# Substitutions in a nanobody directed at a *Vibrio* AAA+ ATPase

The target is an AAA+ ATPase domain-containing protein from *Vibrio*.

Target sequence: MIILNAIAFDSSHIHWDRFSKPTETKQIEFEFKPGVNVVIGHNGAGKSTLLKSVREYLFGKSKPNGIRISSTKSDDKEMVYFFMSEDNIPSLNLNQITPFDQNFMHKTVYWMDRKEMSSGMNTNAMLKEAEKLSKEASLVFFDEPEQALDAKAMIQLQKMIKKIAKHSQVVLVTHHPALILMKGVNIIEINKEQPYLDDVKTLVSGLM

Starting nanobody, numbered sequentially along the chain: EVQLVESGGGLVQAGGSLRLSCVASGINLRLFIMAWYRQPPGNERDWVATIIGRRTKYADSVKGRFTVSRDNAKNTLYLQMNSLEPEDTATYYCWDNPYNIWGQGTLVTVSS

Predicted structure:
């Protein structure tokens, strides 16, 4: 099992200037916990840059300069999975249950609109696949998975994240209040001196 | 730069065999979830097979005929297709998880 403990960047990193940080900062560090970690910050603060830099560190041919990752390893699970934002999606067969499907959110919305489809094609089947993923992956990333989801689909996304978090560490990049304010999550502010969480709480209190 | 390039498609008679290759560049293949999809002419892209570490999963329509495998030293994913049928005619695509990218596809035509 791979569990992220910390990720640190310094000024030699190719994307150093993309991170929101205090003036004259020479190093930034993000600390992670077991379970669900939610990375937050203002637009342009570096949330996606953090995720993409970790991906390059783990899977690239060479490790980038100016990034250091502290992790705990075990023998039982090595797979890392990404739920990325879906751009330029080809026309996919939505009636097919596909293992570890990137189109999970589109299929969830599709099935919710139809309610009583043929056997095996419902939101419970999609949650069952998420649980299977959690037993095989040690670490799962979500890159703004909330795009184009209505409130009903957002509830299903929350259930999926919780199912995955039973057996995997989750790192979620988002700006959506419904994901940020989930119970029991570890909040990771991109810039602790400009906390985005306060803005989210202010927004929500203004609606109540 | 991350790229996936499929090859090995072509025209084959029913009952024949083909092996498709997908070469990955710019990445280390070892930890990836990878899959084969196919798109029949005028239709949606259907899932064919997935490889997850050492484990493999197949669509019901290809079980027992198709075998997915991976050579990590060559950064290459393979699809061995046996007992080909006309309904297997499609453009075959490979896909990877961490980058969520597709190759350009390779055309397989199975004549009756």
């Amino acid at each position: 099992m791979i569990i992220l403990n910390a990720i640190a960047f310094d000024s030699s990193h190719i994307h150093w200037d993309r991170f929101s940080k205090p003036t004259e900062t020479k190093q930034i560090e993000f600390e992670f916990k077991p379970g669900v970690n939610v990375v937050i910050g203002h637009n342009g603060a570096g949330k996606s840059t953090l995720l993409k830099s970790v991906r390059e560190y783990l899977f690239g041919k060479s490790k980038p300069n100016g990034i250091r990752i502290s992790s705990t390893k075990s023998d039982d699970k090595e797979m890392v999975y990404f739920f990325m934002s879906e751009d330029n999606i080809p026309s996919l067969n939505l009636n097919q249950i596909t293992p570890f499907d990137q189109n999970f959110m589109h299929k969830t919305v599709y099935w919710m609109d139809r309610k009583e489809m043929s056997s095996g094609m419902n939101t419970n089947a999609m949650l069952k696949e998420a649980e299977k993923l959690s037993k095989e992956a040690s670490l799962v990333f979500f890159d703004e998975p909330e795009q184009a989801l209505d409130a009903k689909a957002m509830i299903q996304l929350q259930k999926m994240i919780k199912k995955i978090a039973k057996h995997s560490q989750v790192v979620l990049v988002t700006h959506h209040p419904a994901l940020i304010l989930m119970k029991g999550v570890n909040i990771i502010e991109i810039n602790k001196e400009q906390p985005y969480l306060d803005d989210v709480k202010t927004l929500v209190s203004g609606l109540m | 730069e991350v790229q996936l390039v499929e090859s090995g498609g072509g025209l084959v008679q029913a009952g024949g065999s083909l092996r498709l290759s997908c070469v990955a560049s710019g990445i280390n293949l070892r930890l990836f979830i990878m899959a084969w999809y196919r798109q029949p002419p005028g239709n949606e892209r259907d899932w064919v097979a997935t490889i997850i570490g050492r484990r493999t999963k197949y669509a019901d329509s290809v079980k027992g005929r198709f075998t997915v495998s991976r050579d990590n030293a060559k950064n290459t994913l393979y699809l061995q297709m046996n007992s080909l049928e006309p309904e297997d005619t499609a453009t075959y695509y490979c896909w990877d998880n961490p980058y969520n990218i597709w190759g350009q596809g390779t055309l397989v035509t199975v004549s009756s």

All structures and effects on binding described here are computed rather than measured.

## 1. Asn97Tyr

Binder Asn97, in CDR3, lies against target Tyr81 and Phe82 and hydrogen-bonds to the Phe82 backbone. Due to Asn97Tyr, the predicted interaction is severely undermined, and the starting design remains the baseline. The variant has no reliable placement on the target, perhaps because a bulky ring cannot reproduce the short amide's hydrogen bond.

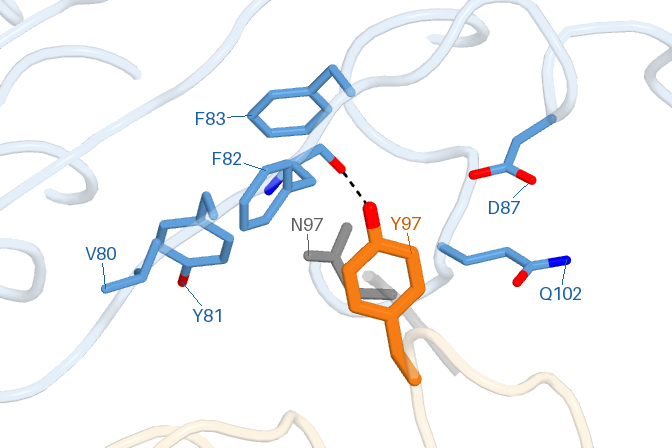
Asn97Tyr, with the old side chain in gray, the new one in orange, and target residues including Tyr81, Phe82 and Gln102 in blue. In every panel, a dashed line is a polar contact in that particular model; the text counts only contacts that most of the models share.

## 2. Arg55His + Asn97Phe

Binder Arg55, in CDR2, forms a salt bridge with target Glu136, while Asn97 bonds to the target backbone. Introducing Arg55His + Asn97Phe greatly decreases predicted affinity. No convincing complex emerges, and a second ring at position 97 may be sufficient explanation.

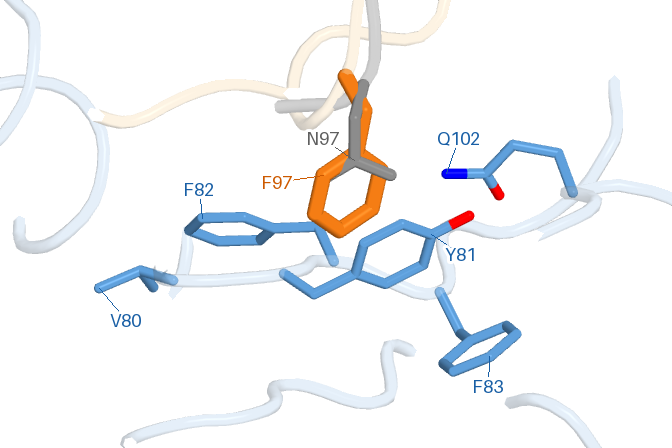
Asn97Phe, overlaid on the baseline pose, beside target Tyr81 and Phe82.

## 3. Gly26Asp + Asn97Ser

Binder Gly26, in CDR1, grazes target Gly60 and Lys61, and Asn97 sits on the target's Tyr81–Phe82 strand. The Gly26Asp + Asn97Ser variant is predicted to lose affinity. Asp26 only brushes Lys61, Ser97 hardly reaches Phe82, and binder Pro98 loses its packing against target Arg55 and Phe82. Serine may be too short to hold CDR3 in place, although its effect is not isolated.

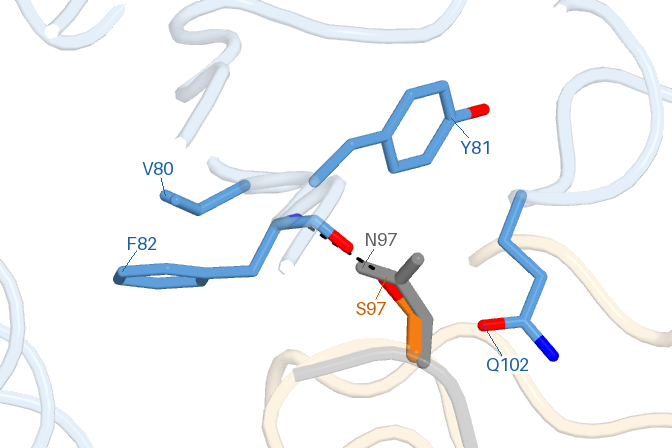
Asn97Ser near target Tyr81 and Phe82.

## 4. Asn28Gln + Tyr99Asp

Binder Asn28, in CDR1, hydrogen-bonds to the backbone of target Phe59 and Gly60. Tyr99, in CDR3, rests on target Arg55 and hydrogen-bonds to Glu56. Evaluating Asn28Gln + Tyr99Asp suggests much poorer binding. The binder's position becomes uncertain, possibly because two loops are disturbed together.

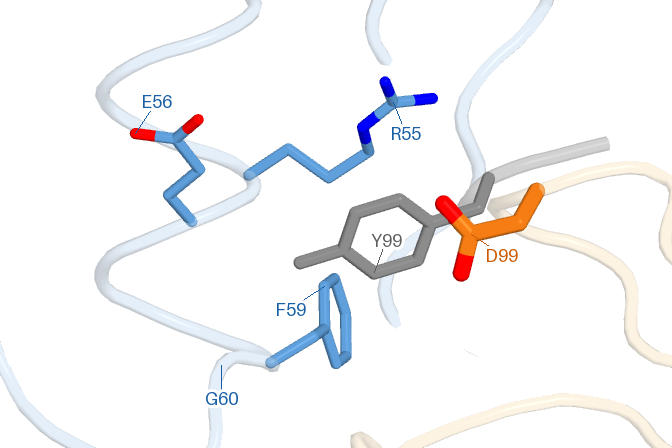
Tyr99Asp near target Arg55, Glu56 and Phe59.

## 5. Leu31Ala + Pro98Trp

Binder Leu31, in CDR1, contacts target Phe59 and Glu78, while Pro98, in CDR3, nestles among target Arg55, Phe59 and Phe82. With Leu31Ala + Pro98Trp, the modelled complex seems far more loosely bound. No dependable arrangement is found. Tryptophan probably crowds the proline's site, while alanine offers less nonpolar surface than leucine.

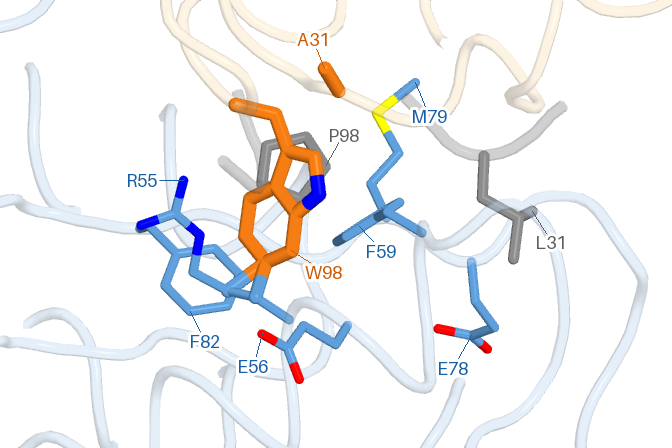
Leu31Ala + Pro98Trp with target Arg55, Phe59, Glu78 and Phe82.

## 6. Ile52Val + Lys57Val

In CDR2, Ile52 touches target Met79 and Phe100, and Lys57 touches target Pro99. Due to Ile52Val + Lys57Val, the computed interaction is weakened. The binder docks differently, with Val52 against target Ile89, Leu94 and Tyr110, and Val57 against Leu94. The shorter pair may support the original orientation less well.

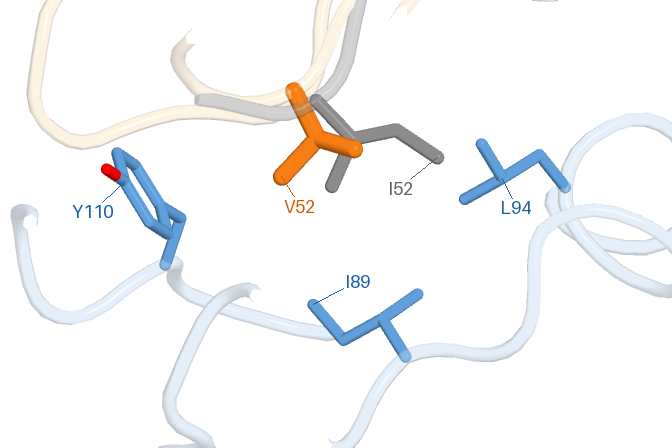
Ile52Val near target Ile89, Leu94 and Tyr110, with the baseline binder overlaid on the variant's pose.

## 7. Ile33Tyr + Pro98Trp

Binder Ile33, in CDR1, contacts target Tyr81 and Phe100, and Pro98 sits against target Arg55, Phe59 and Phe82. Introducing Ile33Tyr + Pro98Trp sharply lowers expected affinity. The variant cannot be placed with confidence, plausibly because both substitutions add bulk where side chains already meet the target.

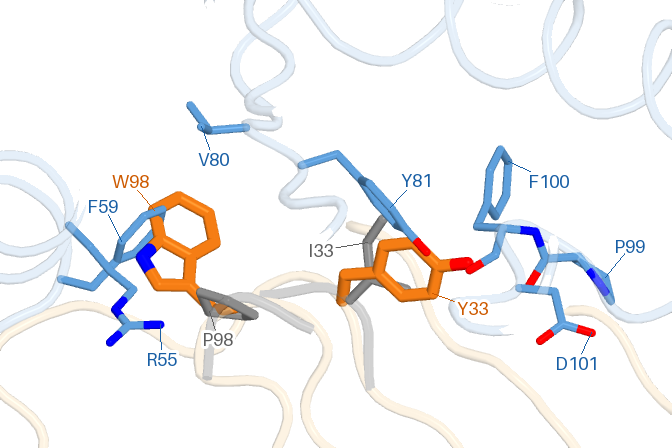
Ile33Tyr + Pro98Trp, overlaid on the baseline pose, with target Phe59, Tyr81 and Phe100.

## 8. Tyr99Asp

Binder Tyr99, the partner of target Arg55 and Glu56, now changes alone. The Tyr99Asp variant loses much of its predicted affinity. It has no well-defined binding mode, so this substitution could by itself account for variant 4. Aspartate removes the ring that lies on the arginine and probably brings negative charge too close to Glu56.

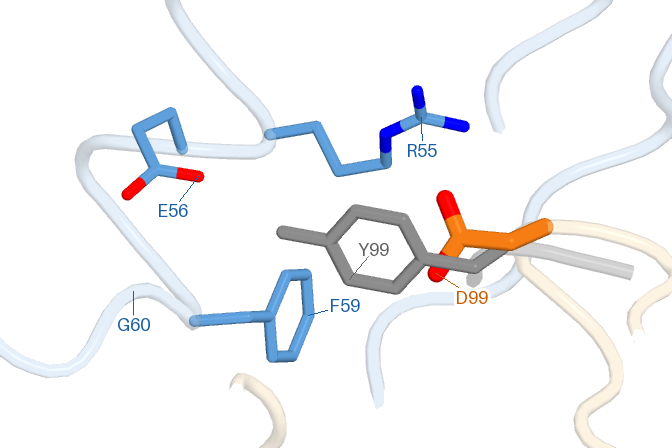
Tyr99Asp, overlaid on the baseline pose, beside target Arg55 and Glu56.

## 9. Leu31Asn + Pro98Tyr

Binder Leu31 and Pro98 share target Phe59 as a partner. Modelling Leu31Asn + Pro98Tyr suggests far poorer binding. The new contacts cannot be resolved. The result again fits a poor tolerance of aromatic rings at position 98, although that position never changes alone.

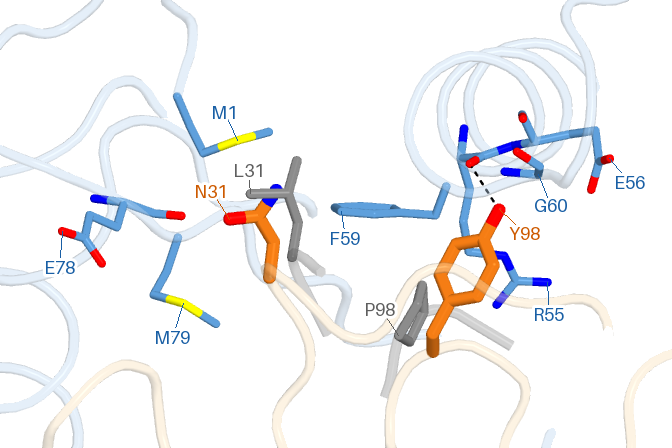
Leu31Asn + Pro98Tyr with target Arg55, Phe59 and Glu78.

## 10. Arg55His + Lys57Trp

Binder Arg55 pairs with target Glu136, and Lys57 lies against target Pro99. With Arg55His + Lys57Trp, the predicted complex seems more loosely bound. Its geometry is uncertain, but removing both basic side chains probably reduces the attraction of CDR2 to Glu136.

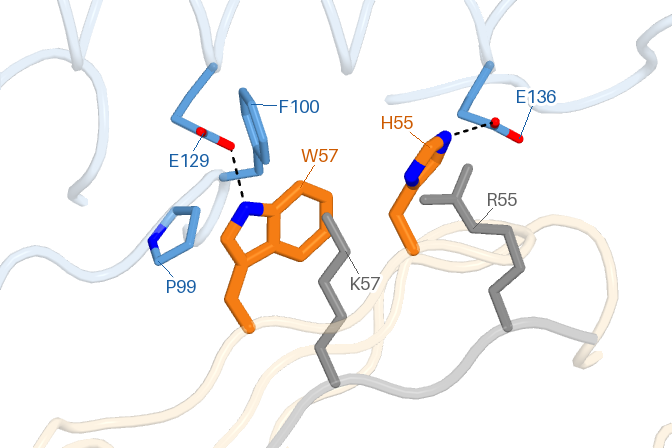
Arg55His + Lys57Trp with target Pro99, Phe100 and Glu136.

## 11. Arg30Leu + Arg55Ser

Binder Arg30, in CDR1, makes no persistent contact, whereas binder Arg55 bridges to target Glu136. Due to Arg30Leu + Arg55Ser, the modelled interaction is undermined, leaving the starting design as the baseline. Neither new residue engages the target steadily. Binder Lys57 takes over the salt bridge and Asn97 gains a backbone hydrogen bond to target Gln102, but framework Trp47 loses its packing on target Gln96. The compensation appears incomplete.

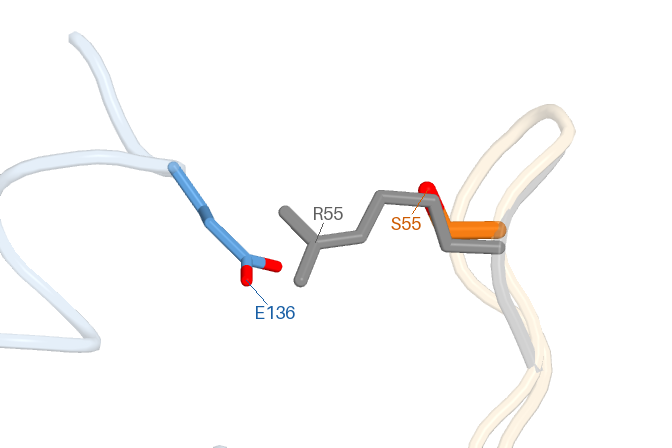
Binder Arg55Ser near target Glu136.

## 12. Phe32Val

Binder Phe32, in CDR1, leans on target Phe59. Introducing Phe32Val increases predicted affinity, and this variant becomes the baseline. Val32 still contacts Phe59, while binder Ile33 loses touch with target Phe100. The contacts do not explain the gain, although a smaller hydrophobic residue may fit the loop more easily.

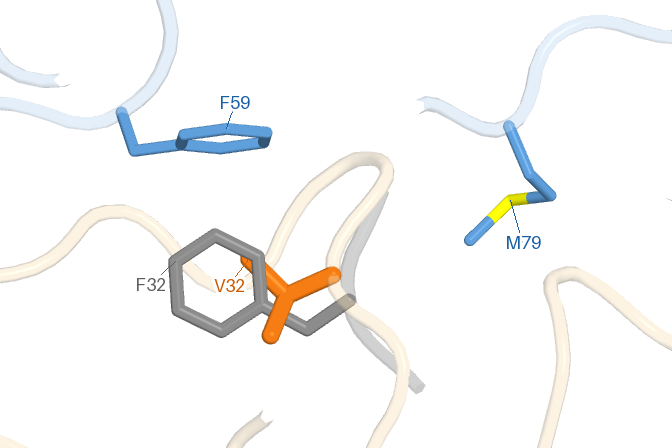
Phe32Val with target Phe59 and Met79.

## 13. Ile33Val + Ile52Phe

In the new baseline, Ile33 contacts target Met79 and Tyr81, and Ile52 contacts target Phe100. The Ile33Val + Ile52Phe variant gains predicted affinity, and both substitutions are carried forward. Val33 keeps the same partners, while Phe52 reaches target Met79, Phe100 and Glu136. The ring's broader packing may help, but the two contributions cannot be separated.

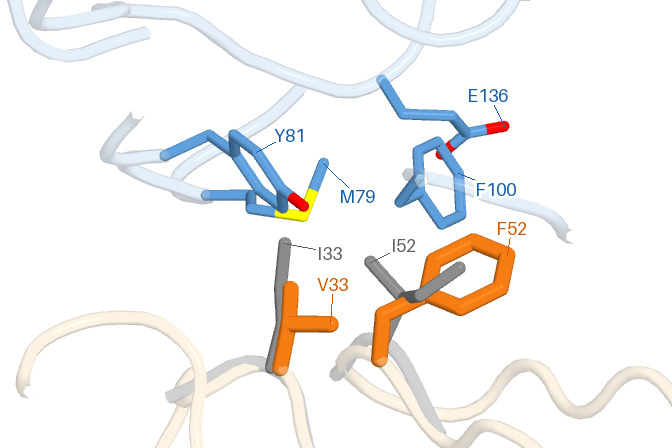
Ile33Val + Ile52Phe with target Met79, Tyr81, Phe100 and Glu136.

## 14. Leu31Phe + Phe52Thr

Binder Leu31 now only skims target Glu78 and Met79, while Phe52 spans target Met79, Phe100 and Glu136. Assessing Leu31Phe + Phe52Thr computationally suggests better binding, and both enter the baseline. Phe31 reaches target Met1, Thr52 keeps Met79 and Phe100, and binder Ile27 settles against target Phe59. The added CDR1 packing may outweigh the lost Glu136 contact, though neither substitution is tested alone.

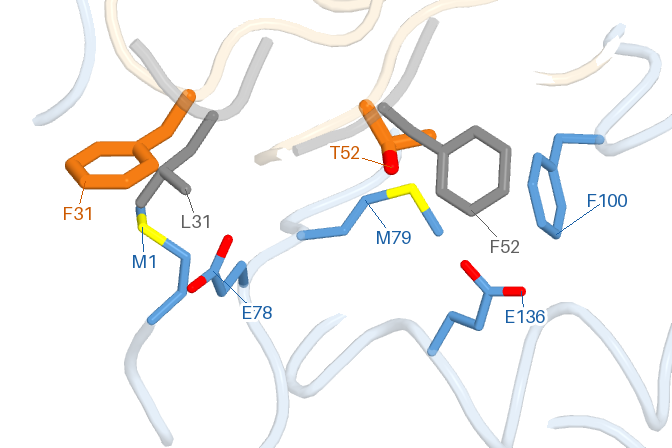
Leu31Phe + Phe52Thr with target Met1, Met79 and Phe100.

## 15. Leu29Ile + Thr52Phe

Binder Leu29, in CDR1, has no lasting contact, and Thr52 rests on target Met79 and Phe100. With Leu29Ile + Thr52Phe, the computed complex seems much more loosely bound, and the baseline stands. No trustworthy structure is available to explain this. Since Phe52 is accommodated in variant 13, the cause may be Ile29 distorting CDR1, or an incompatibility between Phe52 and Phe31.

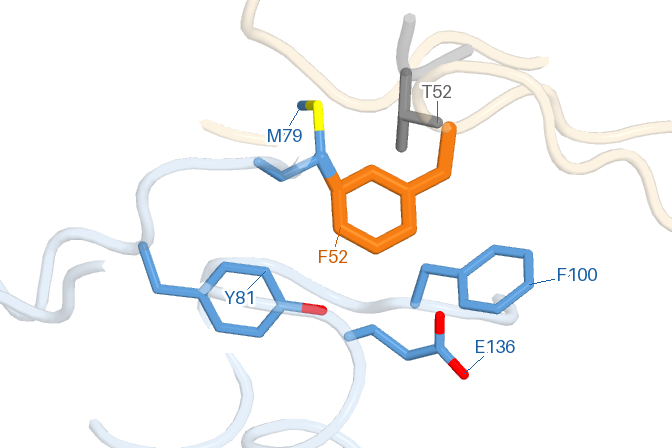
Thr52Phe near target Met79, Tyr81 and Phe100.

## 16. Phe31Arg + Asn97Leu

Binder Phe31 contacts target Met1, and Asn97 hydrogen-bonds to target Tyr81 and the Phe82 backbone. Due to Phe31Arg + Asn97Leu, the predicted interaction is strongly undermined, and neither is kept. Arg31 merely grazes target Phe59, Glu78 and Met79. Leu97 lies against target Tyr81, Phe83 and Gln102 without those hydrogen bonds. Binder Pro98 also loses target Phe82, and binder Arg54 loses a backbone hydrogen bond to target Glu78. Leucine is close to asparagine in size, so polarity probably matters here, although Arg31 may share responsibility.

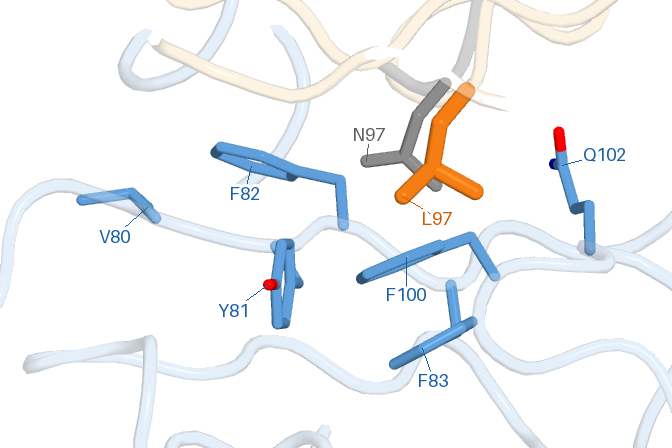
Asn97Leu near target Tyr81, Phe82, Phe83 and Gln102.

## The final design and what the target favors

The best design is variant 14, which carries Leu31Phe + Phe32Val + Ile33Val + Ile52Thr relative to the start. It is predicted to bind far better than the starting nanobody, with a confidently modelled interface.

Final sequence: EVQLVESGGGLVQAGGSLRLSCVASGINLRFVVMAWYRQPPGNERDWVATITGRRTKYADSVKGRFTVSRDNAKNTLYLQMNSLEPEDTATYYCWDNPYNIWGQGTLVTVSS

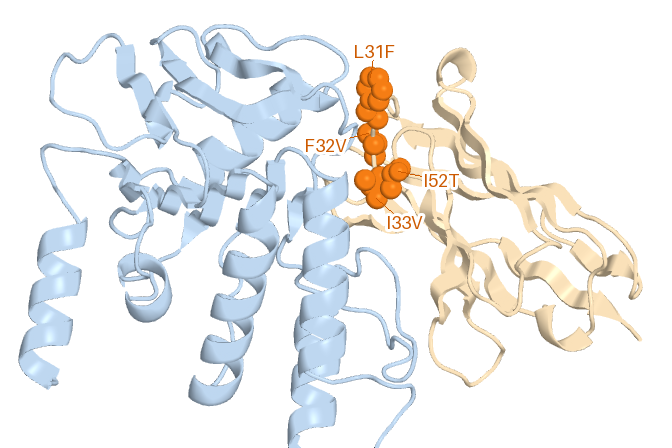
The final complex, with the target in pale blue, the binder in pale orange, and side chains that differ from the start as orange spheres.

The predictions favor preserving CDR3: a small amide at 97 to hydrogen-bond with the target's Tyr81–Phe82 strand, a compact proline at 98 against target Phe59 and Phe82, and tyrosine at 99 on target Arg55. Framework Tyr37, Glu44 to Trp47, and Trp102 engage the target loop from Pro90 to Pro99, but no variant tests them.

CDR1 and CDR2 allow more change. The favored combination has phenylalanine at 31 reaching target Met1, valines at 32 and 33 against target Phe59, Met79 and Tyr81, and threonine at 52, where the preference appears to depend on nearby residues. It retains the backbone hydrogen bond of Asn28 and the basic residues at binder positions 55 and 57, which pair with target Glu136.

The predictions disfavor replacing Asn97 or placing aspartate at 99. On the evidence of paired substitutions, they also disfavor large rings at 98 and removing positive charge from CDR2.